# Reshaping a minibinder against SRP19

The target is the signal recognition particle 19 kDa protein (SRP19) of Methanococcoides burtonii, and the starting design is an 83-residue helical minibinder that rests its second and third helices against it.

Target sequence: MREKGKLVIWPANLDKSRSRKGGRIISRKSSLEAPLLRELTAAAEKLNLNPEVEADKKYPRTWWESSGRILVDNNEAKTMVARKIAKTIKEARGG

Starting design: HKELLRRIMIKLYNKLKKEFDKLYKKLEKDLKSKKAQKEIDDFLDKNEDELDDIADELEDDYSIKDNFFDDIDYVTEYLIYVQ

Folding the sequences together gives this model.
């Protein structure tokens, strides 16, 4: 999804433990266990995506959790951006 | 052989895209309904492994960089996002 001309990226989008109907948008192989909002933010900064953090936003399918989300530059397809963020987090984790 | 597997995955991609486009066209009149959410959820559940296989095989391929996975994400989040 897009908001204010930016791409919306949720931790759920990169979460290996979620089904696609649960919000995962990249393959399980590309995904991460328990991705954190701060990890998404740091990866987006490293990728020069100018992230805006919205810590109080809740993913609609899991409204009972406060995961937050980031808004990033809309220069590429969202799934490509999500894969790059996930890869960057894996590298930061020592992967 | 890699070229054969790639051709198989591209055909599977095109098949699933056609199925998704038909589903979306059927549901576009009331995308916020529980019926629409269920039908999209069922499509995703049915094809989850295939979508992952397609993505893994064609991840850096320019032919899969097109719109399909993003269209799925857009419709799925739009269906559950309160405007």
């Amino acid at each position: 999804m897009r908001e204010k001309g930016k791409l919306v990226i949720w931790p759920a989008n990169l979460d290996k433990s979620r089904s696609r109907k649960g919000g995962r948008i990249i393959s399980r192989k590309s995904s991460l266990e328990a991705p954190l909002l701060r990890e998404l933010t740091a990866a987006a900064e490293k990728l020069n995506l100018n992230p805006e953090v919205e810590a109080d936003k809740k993913y609609p399918r899991t409204w009972w959790e406060s995961s937050g989300r980031i808004l990033v530059d809309n220069n590429e397809a969202k799934t490509m951006v999500a894969r790059k963020i996930a890869k960057t987090i894996k590298e930061a984790r020592g992967g | 052989h890699k070229e054969l597997l790639r051709r198989i995955m591209i055909k599977l991609y095109n098949k699933l895209k056609k199925e998704f486009d038909k589903l979306y066209k059927k549901l576009e009149k009331d995308l916020k309904s529980k019926k629409a959410q269920k039908e999209i959820d069922d499509f995703l559940d049915k094809n989850e492994d295939e979508l992952d296989d397609i993505a893994d095989e064609l991840e850096d391929d320019y032919s899969i960089k097109d719109n399909f996975f993003d269209d799925i994400d857009y419709v799925t989040e739009y269906l559950i996002y309160v405007q």

Binder helix 2 lays a row of acidic side chains along the target's basic R20, K21, R24 and R28. Helix 3 runs past target residues A77 to M80 and on toward M1, P60 and R61.

Nothing here is measured in a lab: both structures and outcomes are computed predictions. Each mutant is built on the best design so far, called the template, and every substitution is in the binder.

## E48→H/D49→W/D56→E/Y81→V

In the template, E48 forms salt bridges with target R24 and R28, D49 pairs with target R28, D56 hydrogen-bonds to target S27, and Y81 touches target M1. With these four substitutions, predicted affinity falls sharply. The mutant cannot be placed reliably, so its contacts are unknown, but removing two acids beside target R28 is a plausible cause.

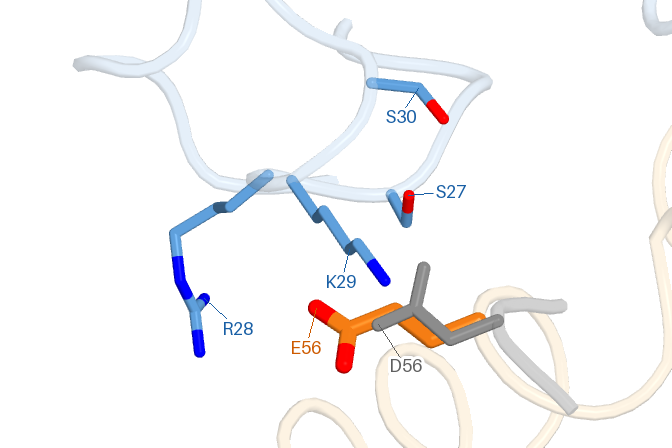
D56→E near target S27, R28, K29 and S30, with the old side chain gray, the new one orange and target residues blue. Throughout, dashed lines are the polar contacts of just the one model drawn; some don't hold up in repeat predictions, and the text doesn't count them.

## D45→W/L51→S/D56→W

Binder D45 pairs with target K21, L51 lies against target R20, and D56 meets target S27 and K29. Computed binding is far weaker, and no dependable pose emerges. Two bulky tryptophans probably make poor replacements for acids facing lysines, and serine offers less packing surface than leucine.

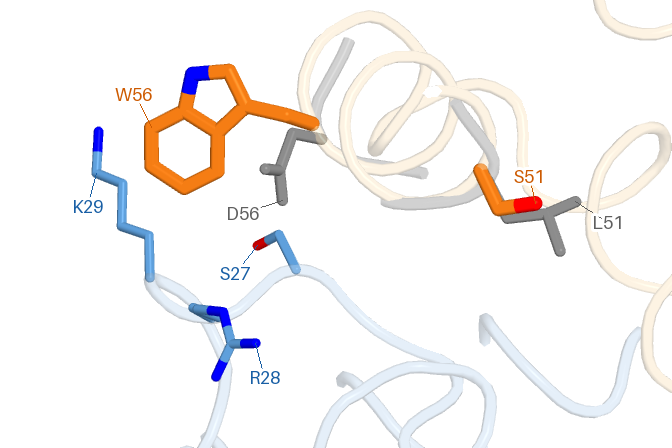
D56→W and L51→S with target S27, R28 and K29, the old binder overlaid on the new pose.

## E48→N/T76→Q/E77→A

Here E48 bridges target R24 and R28, T76 grazes target R61, and E77 touches target M1 and pairs with target K78. The combination seems to hurt predicted binding. N48 hydrogen-bonds to target R24, and both N48 and Q76 reach the backbone of target R20, while A77 makes little contact. Neutral hydrogen bonds apparently do not repay the lost salt bridges.

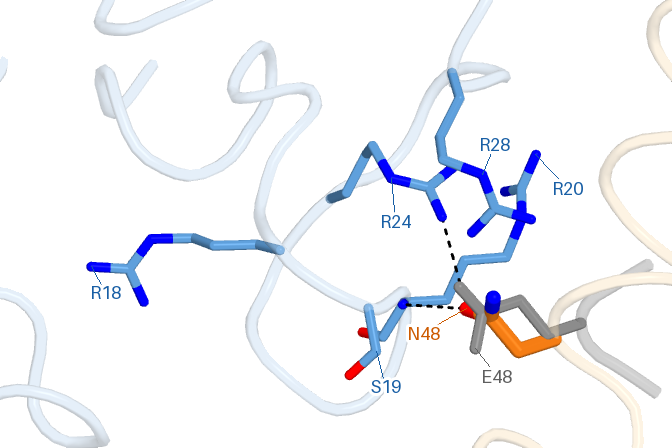
E48→N among target S19, R20, R24 and R28.

## D41→E/L44→E/L51→Y/T76→D

Binder D41 pairs with target R61, which T76 brushes. Both leucines rest on target R20, with L44 also covering target K21. The modelled interface is likely worse than the template's. E41, E44 and D76 all pair with target R61, while Y51 stays on target R20. Gathering acids around one arginine may not offset losing the L44 packing and the salt bridges to target K21 and K78 from D45 and E77.

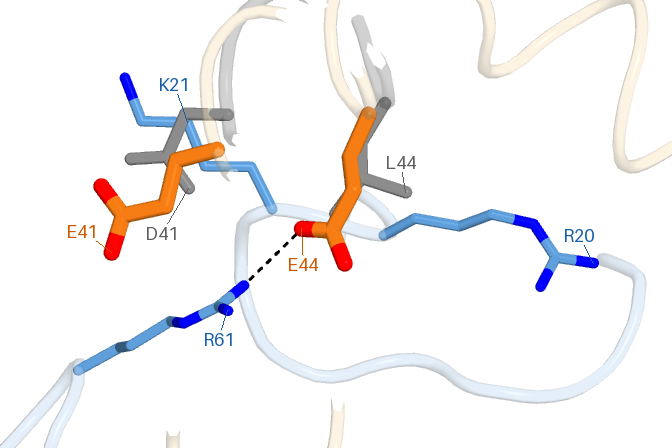
D41→E and L44→E beside target R20, K21 and R61.

## D41→K/L51→Y/D73→Q

The template's D41 and D73 form salt bridges with target R61 and K78 respectively, and L51 contacts target R20. Should the binder carry these substitutions, its affinity is expected to drop steeply. There is no trustworthy pose to inspect, though a lysine facing target K21 and R61 could well be repelled.

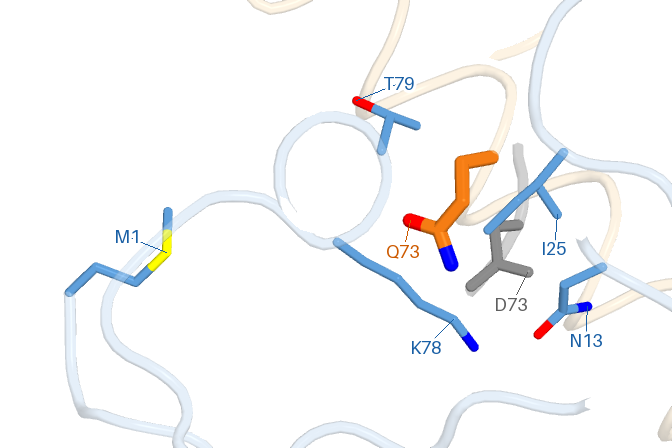
D73→Q near target M1, I25, K78 and T79.

## K65→I/F69→S/D70→M

Binder K65 leans on target M80, F69 lies against target T79, and D70 hydrogen-bonds to the backbone of target K78 and T79. Computed binding is essentially unaltered, and the template stays. I65 and M70 hardly reach the target, but S69 hydrogen-bonds to target T79, and binder Y62 and D66 settle against target M80. These gains may balance the losses, which include the bridge from D73 to target K78.

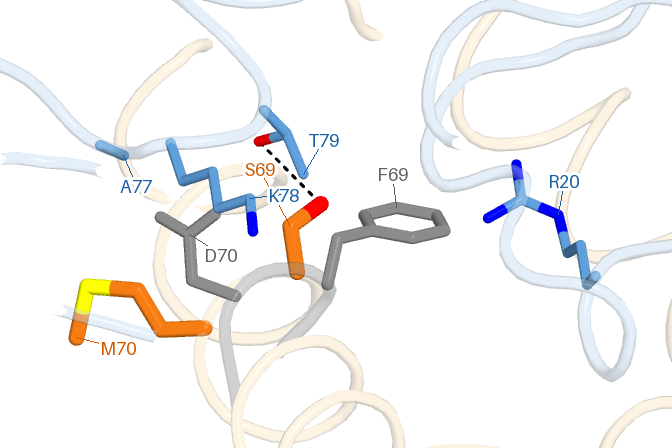
D70→M and F69→S beside target A77, K78 and T79.

## D70→S/E77→F/Y81→L

D70 holds the target backbone at K78 and T79, E77 pairs with target K78, and Y81 touches target M1. In the prediction, this set appears to harm binding. The pose shifts, with F77 against target G23, Y59 and R61, L81 on target P60, and S70 keeping a backbone hydrogen bond. The new nonpolar contacts may come at the price of a looser hold around target K78.

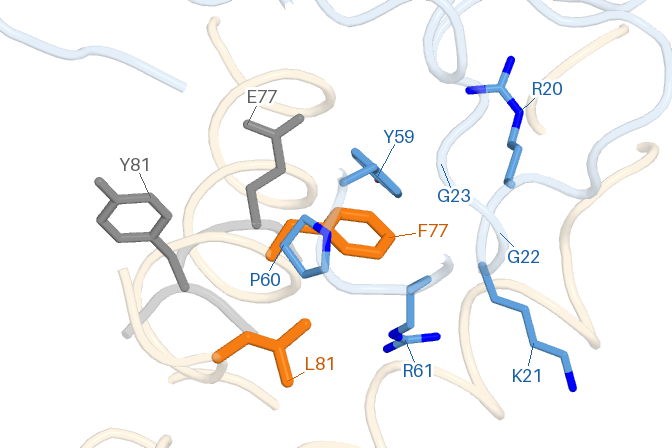
E77→F and Y81→L near target G23, Y59, P60 and R61.

## D41→E/E48→W/D52→E/T76→V

Binder E48 and D52 share target R24 and R28, with D52 also bridging target R20. D41 and T76 sit by target R61. The predicted interface is much poorer than the template's, with no reliable placement. A likely contributor is the large, uncharged tryptophan where an acid had met two arginines, although no substitution is tested alone.

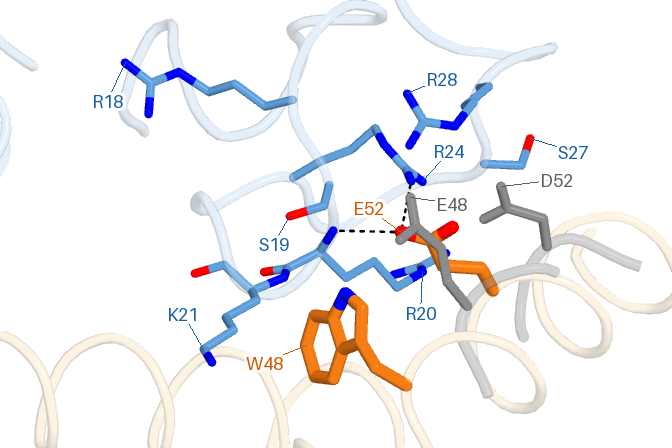
D52→E and E48→W among target R20, R24, S27 and R28.

## L44→R/E48→L/D73→M

L44 covers target R20 and K21, E48 pairs with target R24 and R28, and D73 pairs with target K78. With these changes, expected affinity falls a long way. The binder's position is too uncertain to read contacts from, but removing two acids and adding an arginine presumably suits this positive surface badly.

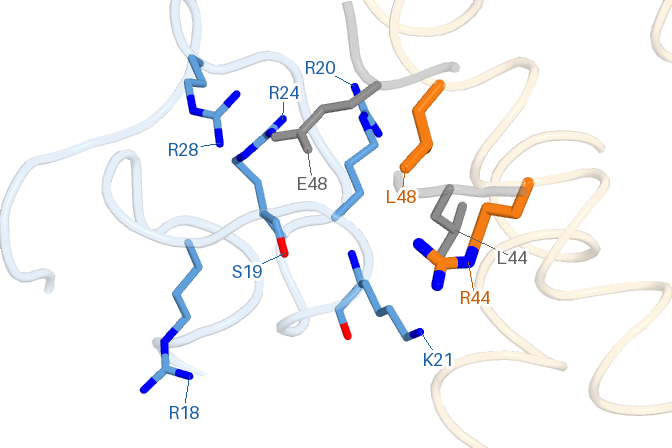
E48→L and L44→R near target R20, K21, R24 and R28.

## E48→Q/F69→S/E77→I

The binder's two glutamates reach target R24, R28 and K78 between them, while F69 rests on target T79. Binding computes as weaker. In a shifted pose, Q48 hydrogen-bonds to target R24 and the R20 backbone, and S69 and I77 make only glancing contact. Glutamine keeps roughly the shape of glutamate, which suggests that lost charge is part of the cost.

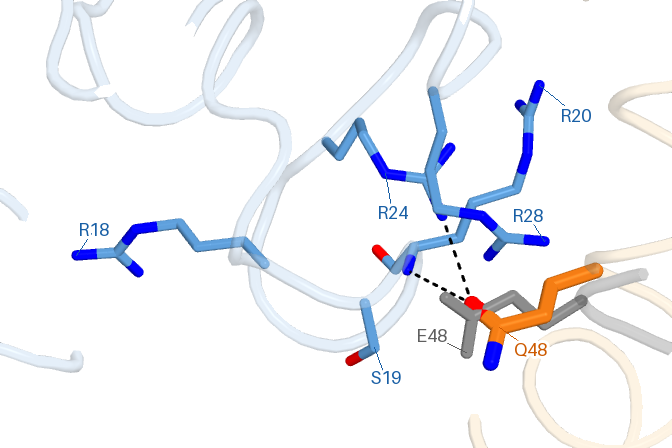
E48→Q beside target S19, R20, R24 and R28.

## I8→K/L12→K/A55→G/K65→F

I8 and L12, in helix 1, have no stable target contact. A55 skims target R20 and S27, and K65 touches target M80. These substitutions seem to hurt modelled binding. None of the new residues holds the target steadily, and the contacts explain little. Lysines in place of hydrophobic residues, plus a glycine within a helix, might unsettle the binder's own fold.

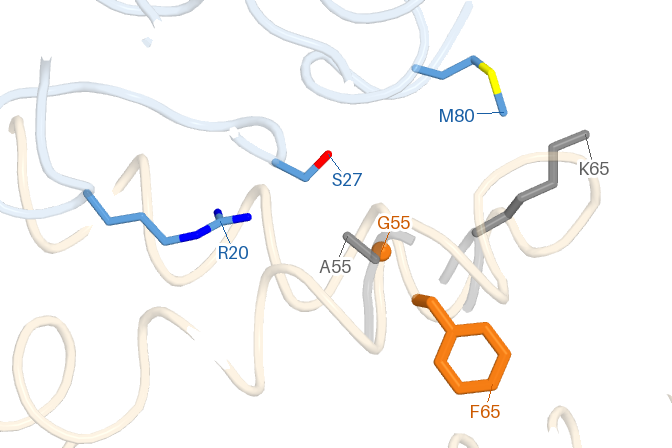
K65→F and A55→G with target R20, S27 and M80.

## A55→D/T76→H/E77→M

A55 sits at the edge of target R20 and S27, T76 just reaches target R61, and E77 contacts target M1 and K78. The predicted interface is likely better than the template's, and this mutant becomes the new template.

D55 bridges target R20 and R83 and hydrogen-bonds to the backbone of target S27. H76 bonds to the backbone of target K21, while M77 nestles against target M1, Y59 and P60. Binder D66 also picks up target T79 and R83. The gain plausibly comes from engaging two underused positions and giving a nonpolar patch a flexible partner, but the three effects cannot be separated.

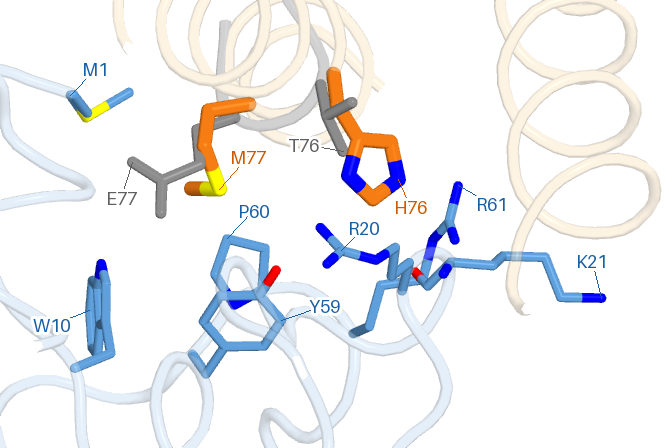
E77→M and T76→H among target M1, K21, Y59, P60 and R61.

## K17→R/N47→Y/F69→L/I80→L

K17 and N47 make no lasting target contact, F69 lies on target T79, and I80 meets target P60 and R61. With all four substitutions, predicted affinity rises, and they are carried forward. Both leucines keep their predecessors' partners, and R17 and Y47 stay off the interface. The contacts do not explain the gain, though leucine's preference for helices could contribute.

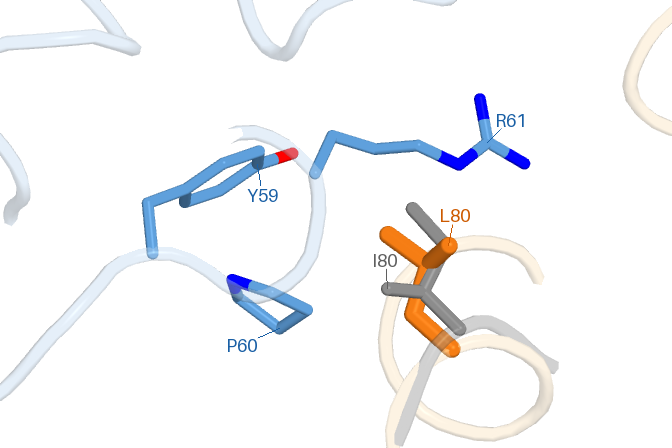
I80→L against target Y59, P60 and R61.

## E59→D/H76→T/M77→E/L80→A

In this template, loop residue E59 has no steady target partner, H76 holds target K21, and M77 and L80 flank target P60. The computation gives weaker binding. T76 lacks the backbone hydrogen bond, E77 regains target K78 but leaves target Y59 and P60, and A80 touches target Y59, P60 and R61. Thinner nonpolar cover on that loop may outweigh the added polar contacts.

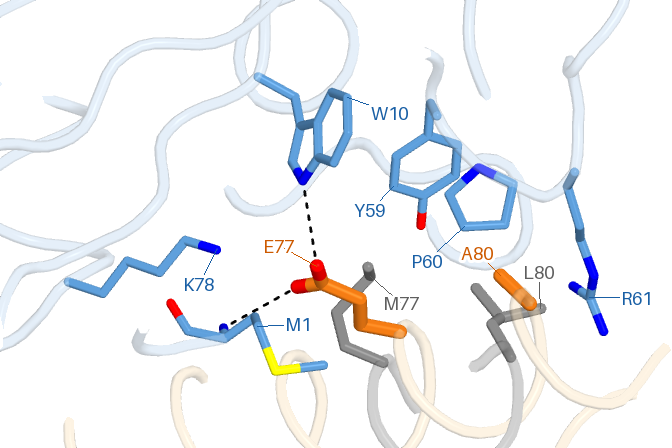
M77→E and L80→A near target M1, W10, Y59, P60, R61 and K78.

## Q37→L/E59→G/D61→S/I64→K

Q37 brushes target R61, while binder E59, D61 and I64, in and just after the loop, have no consistent target contact. This set seems to help predicted binding and joins the template. The new residues touch the target lightly at most, but binder D60 gains a salt bridge to target R83. Glycine may let the loop turn that acid toward its partner. The explanation is tentative, since D55 loses its bridge to target R20 and H76 loses its backbone hydrogen bond.

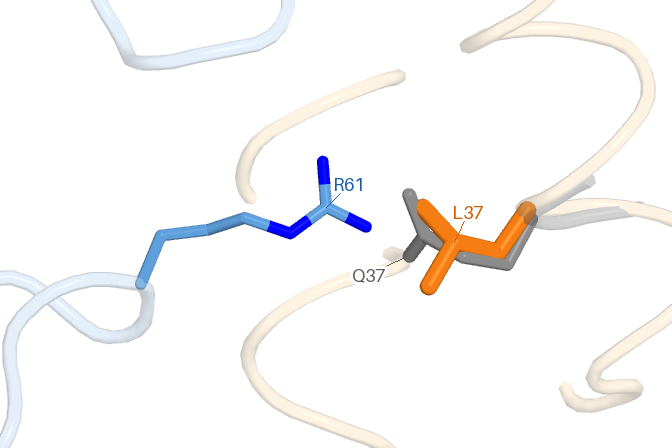
Q37→L beside target R61.

## D55→G/L69→W/M77→E

D55 links target S27 and R83, L69 touches target T79, and M77 covers target M1, Y59 and P60. The computed interface is probably poorer than the template's. G55 has no steady contact, W69 remains on target T79, and E77 trades target Y59 and P60 for a bridge to target K78. Losing the aspartate's links and the methionine's packing could both matter.

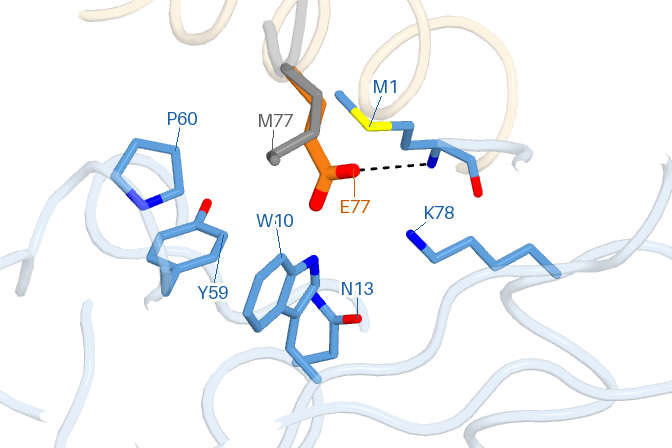
M77→E among target M1, Y59, P60 and K78.

## L12→I/D52→E/D66→N

L12 is off the interface, D52 bridges target R20 and R24, and D66 engages target T79, M80 and R83. Should the binder carry this trio, its affinity is predicted to fall. E52 keeps the same contacts, but neighboring E48 loses its hold on target S19, R20 and R24, and N66 disengages. The longer acid may displace its neighbor, and the amide cannot form the salt bridge to target R83.

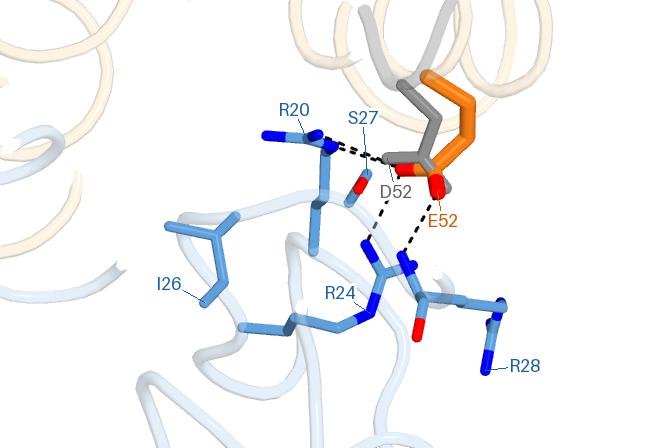
D52→E near target R20, R24, S27 and R28.

## D66→N/M77→D/V82→A

D66 contacts target T79, M80 and R83, M77 lies on target M1, Y59 and P60, and V82 has no regular target partner. Computed binding is weaker. N66 again lets go, D77 pairs with target K78 while leaving target Y59 and P60, and A82 stays clear. The losses at binder positions 66 and 77 are the likeliest causes.

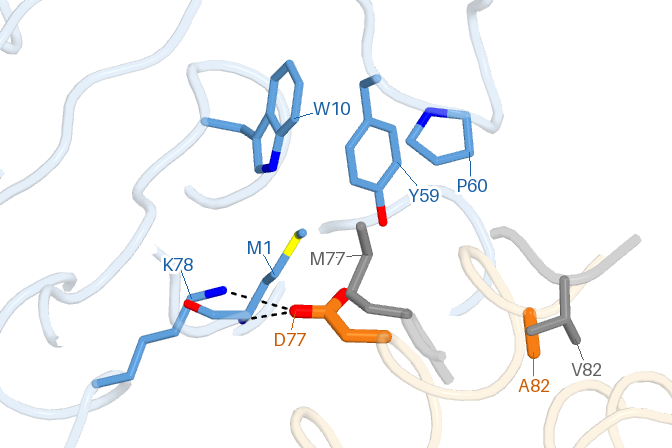
M77→D and V82→A with target M1, Y59, P60 and K78.

## The final design

The best design is the template left by Q37→L/E59→G/D61→S/I64→K, which also carries A55→D/T76→H/E77→M and K17→R/N47→Y/F69→L/I80→L. It is predicted to bind far better than the starting design, with a confidently modelled interface.

Final sequence: HKELLRRIMIKLYNKLRKEFDKLYKKLEKDLKSKKALKEIDDFLDKYEDELDDIDDELGDSYSKKDNFLDDIDYVHMYLLYVQ

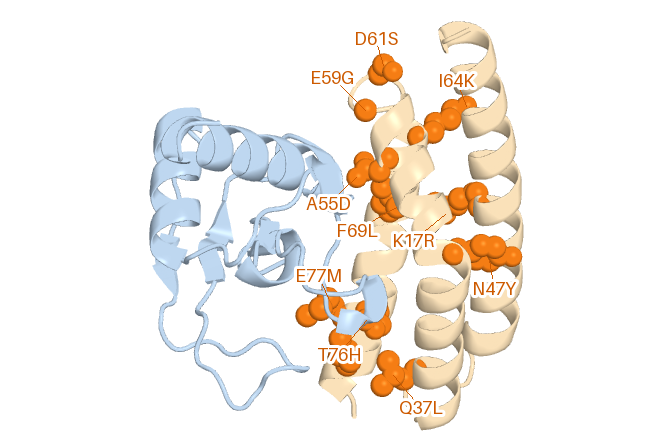
The final complex, with the target pale blue, the binder pale orange and side chains that differ from the start as orange spheres.

## What this target wants from a binder

The predictions favor acids facing the target's basic surface. On helix 2, D41 pairs with target R61, D45 with target K21, and E48 and D52 with the target's R20, R24 and R28 cluster, while D56 hydrogen-bonds to target S27. Binder D55, D60 and D66 surround target R83, and D73 meets target K78.

They also favor medium-sized nonpolar side chains at selected places: leucines at binder positions 44 and 51 along target R20, and M77 and L80 around target P60, with H76 nearby on target K21. Hydrophobicity at position 77 is no guarantee, since mutants carrying alanine, phenylalanine or isoleucine there all fare worse. Binder positions 65, 69 and 70 look more tolerant, at least in the starting design.

The predictions argue against neutralizing binder E48, D66 or D73, lengthening D52 or D56, adding positive charge at 41 or 44, placing glycine at 55, or returning an acid to 77. Because every mutant changes several residues, the firmest lessons are those that recur: keep the charge at binder position 48, and keep the methionine at 77 against target Y59 and P60.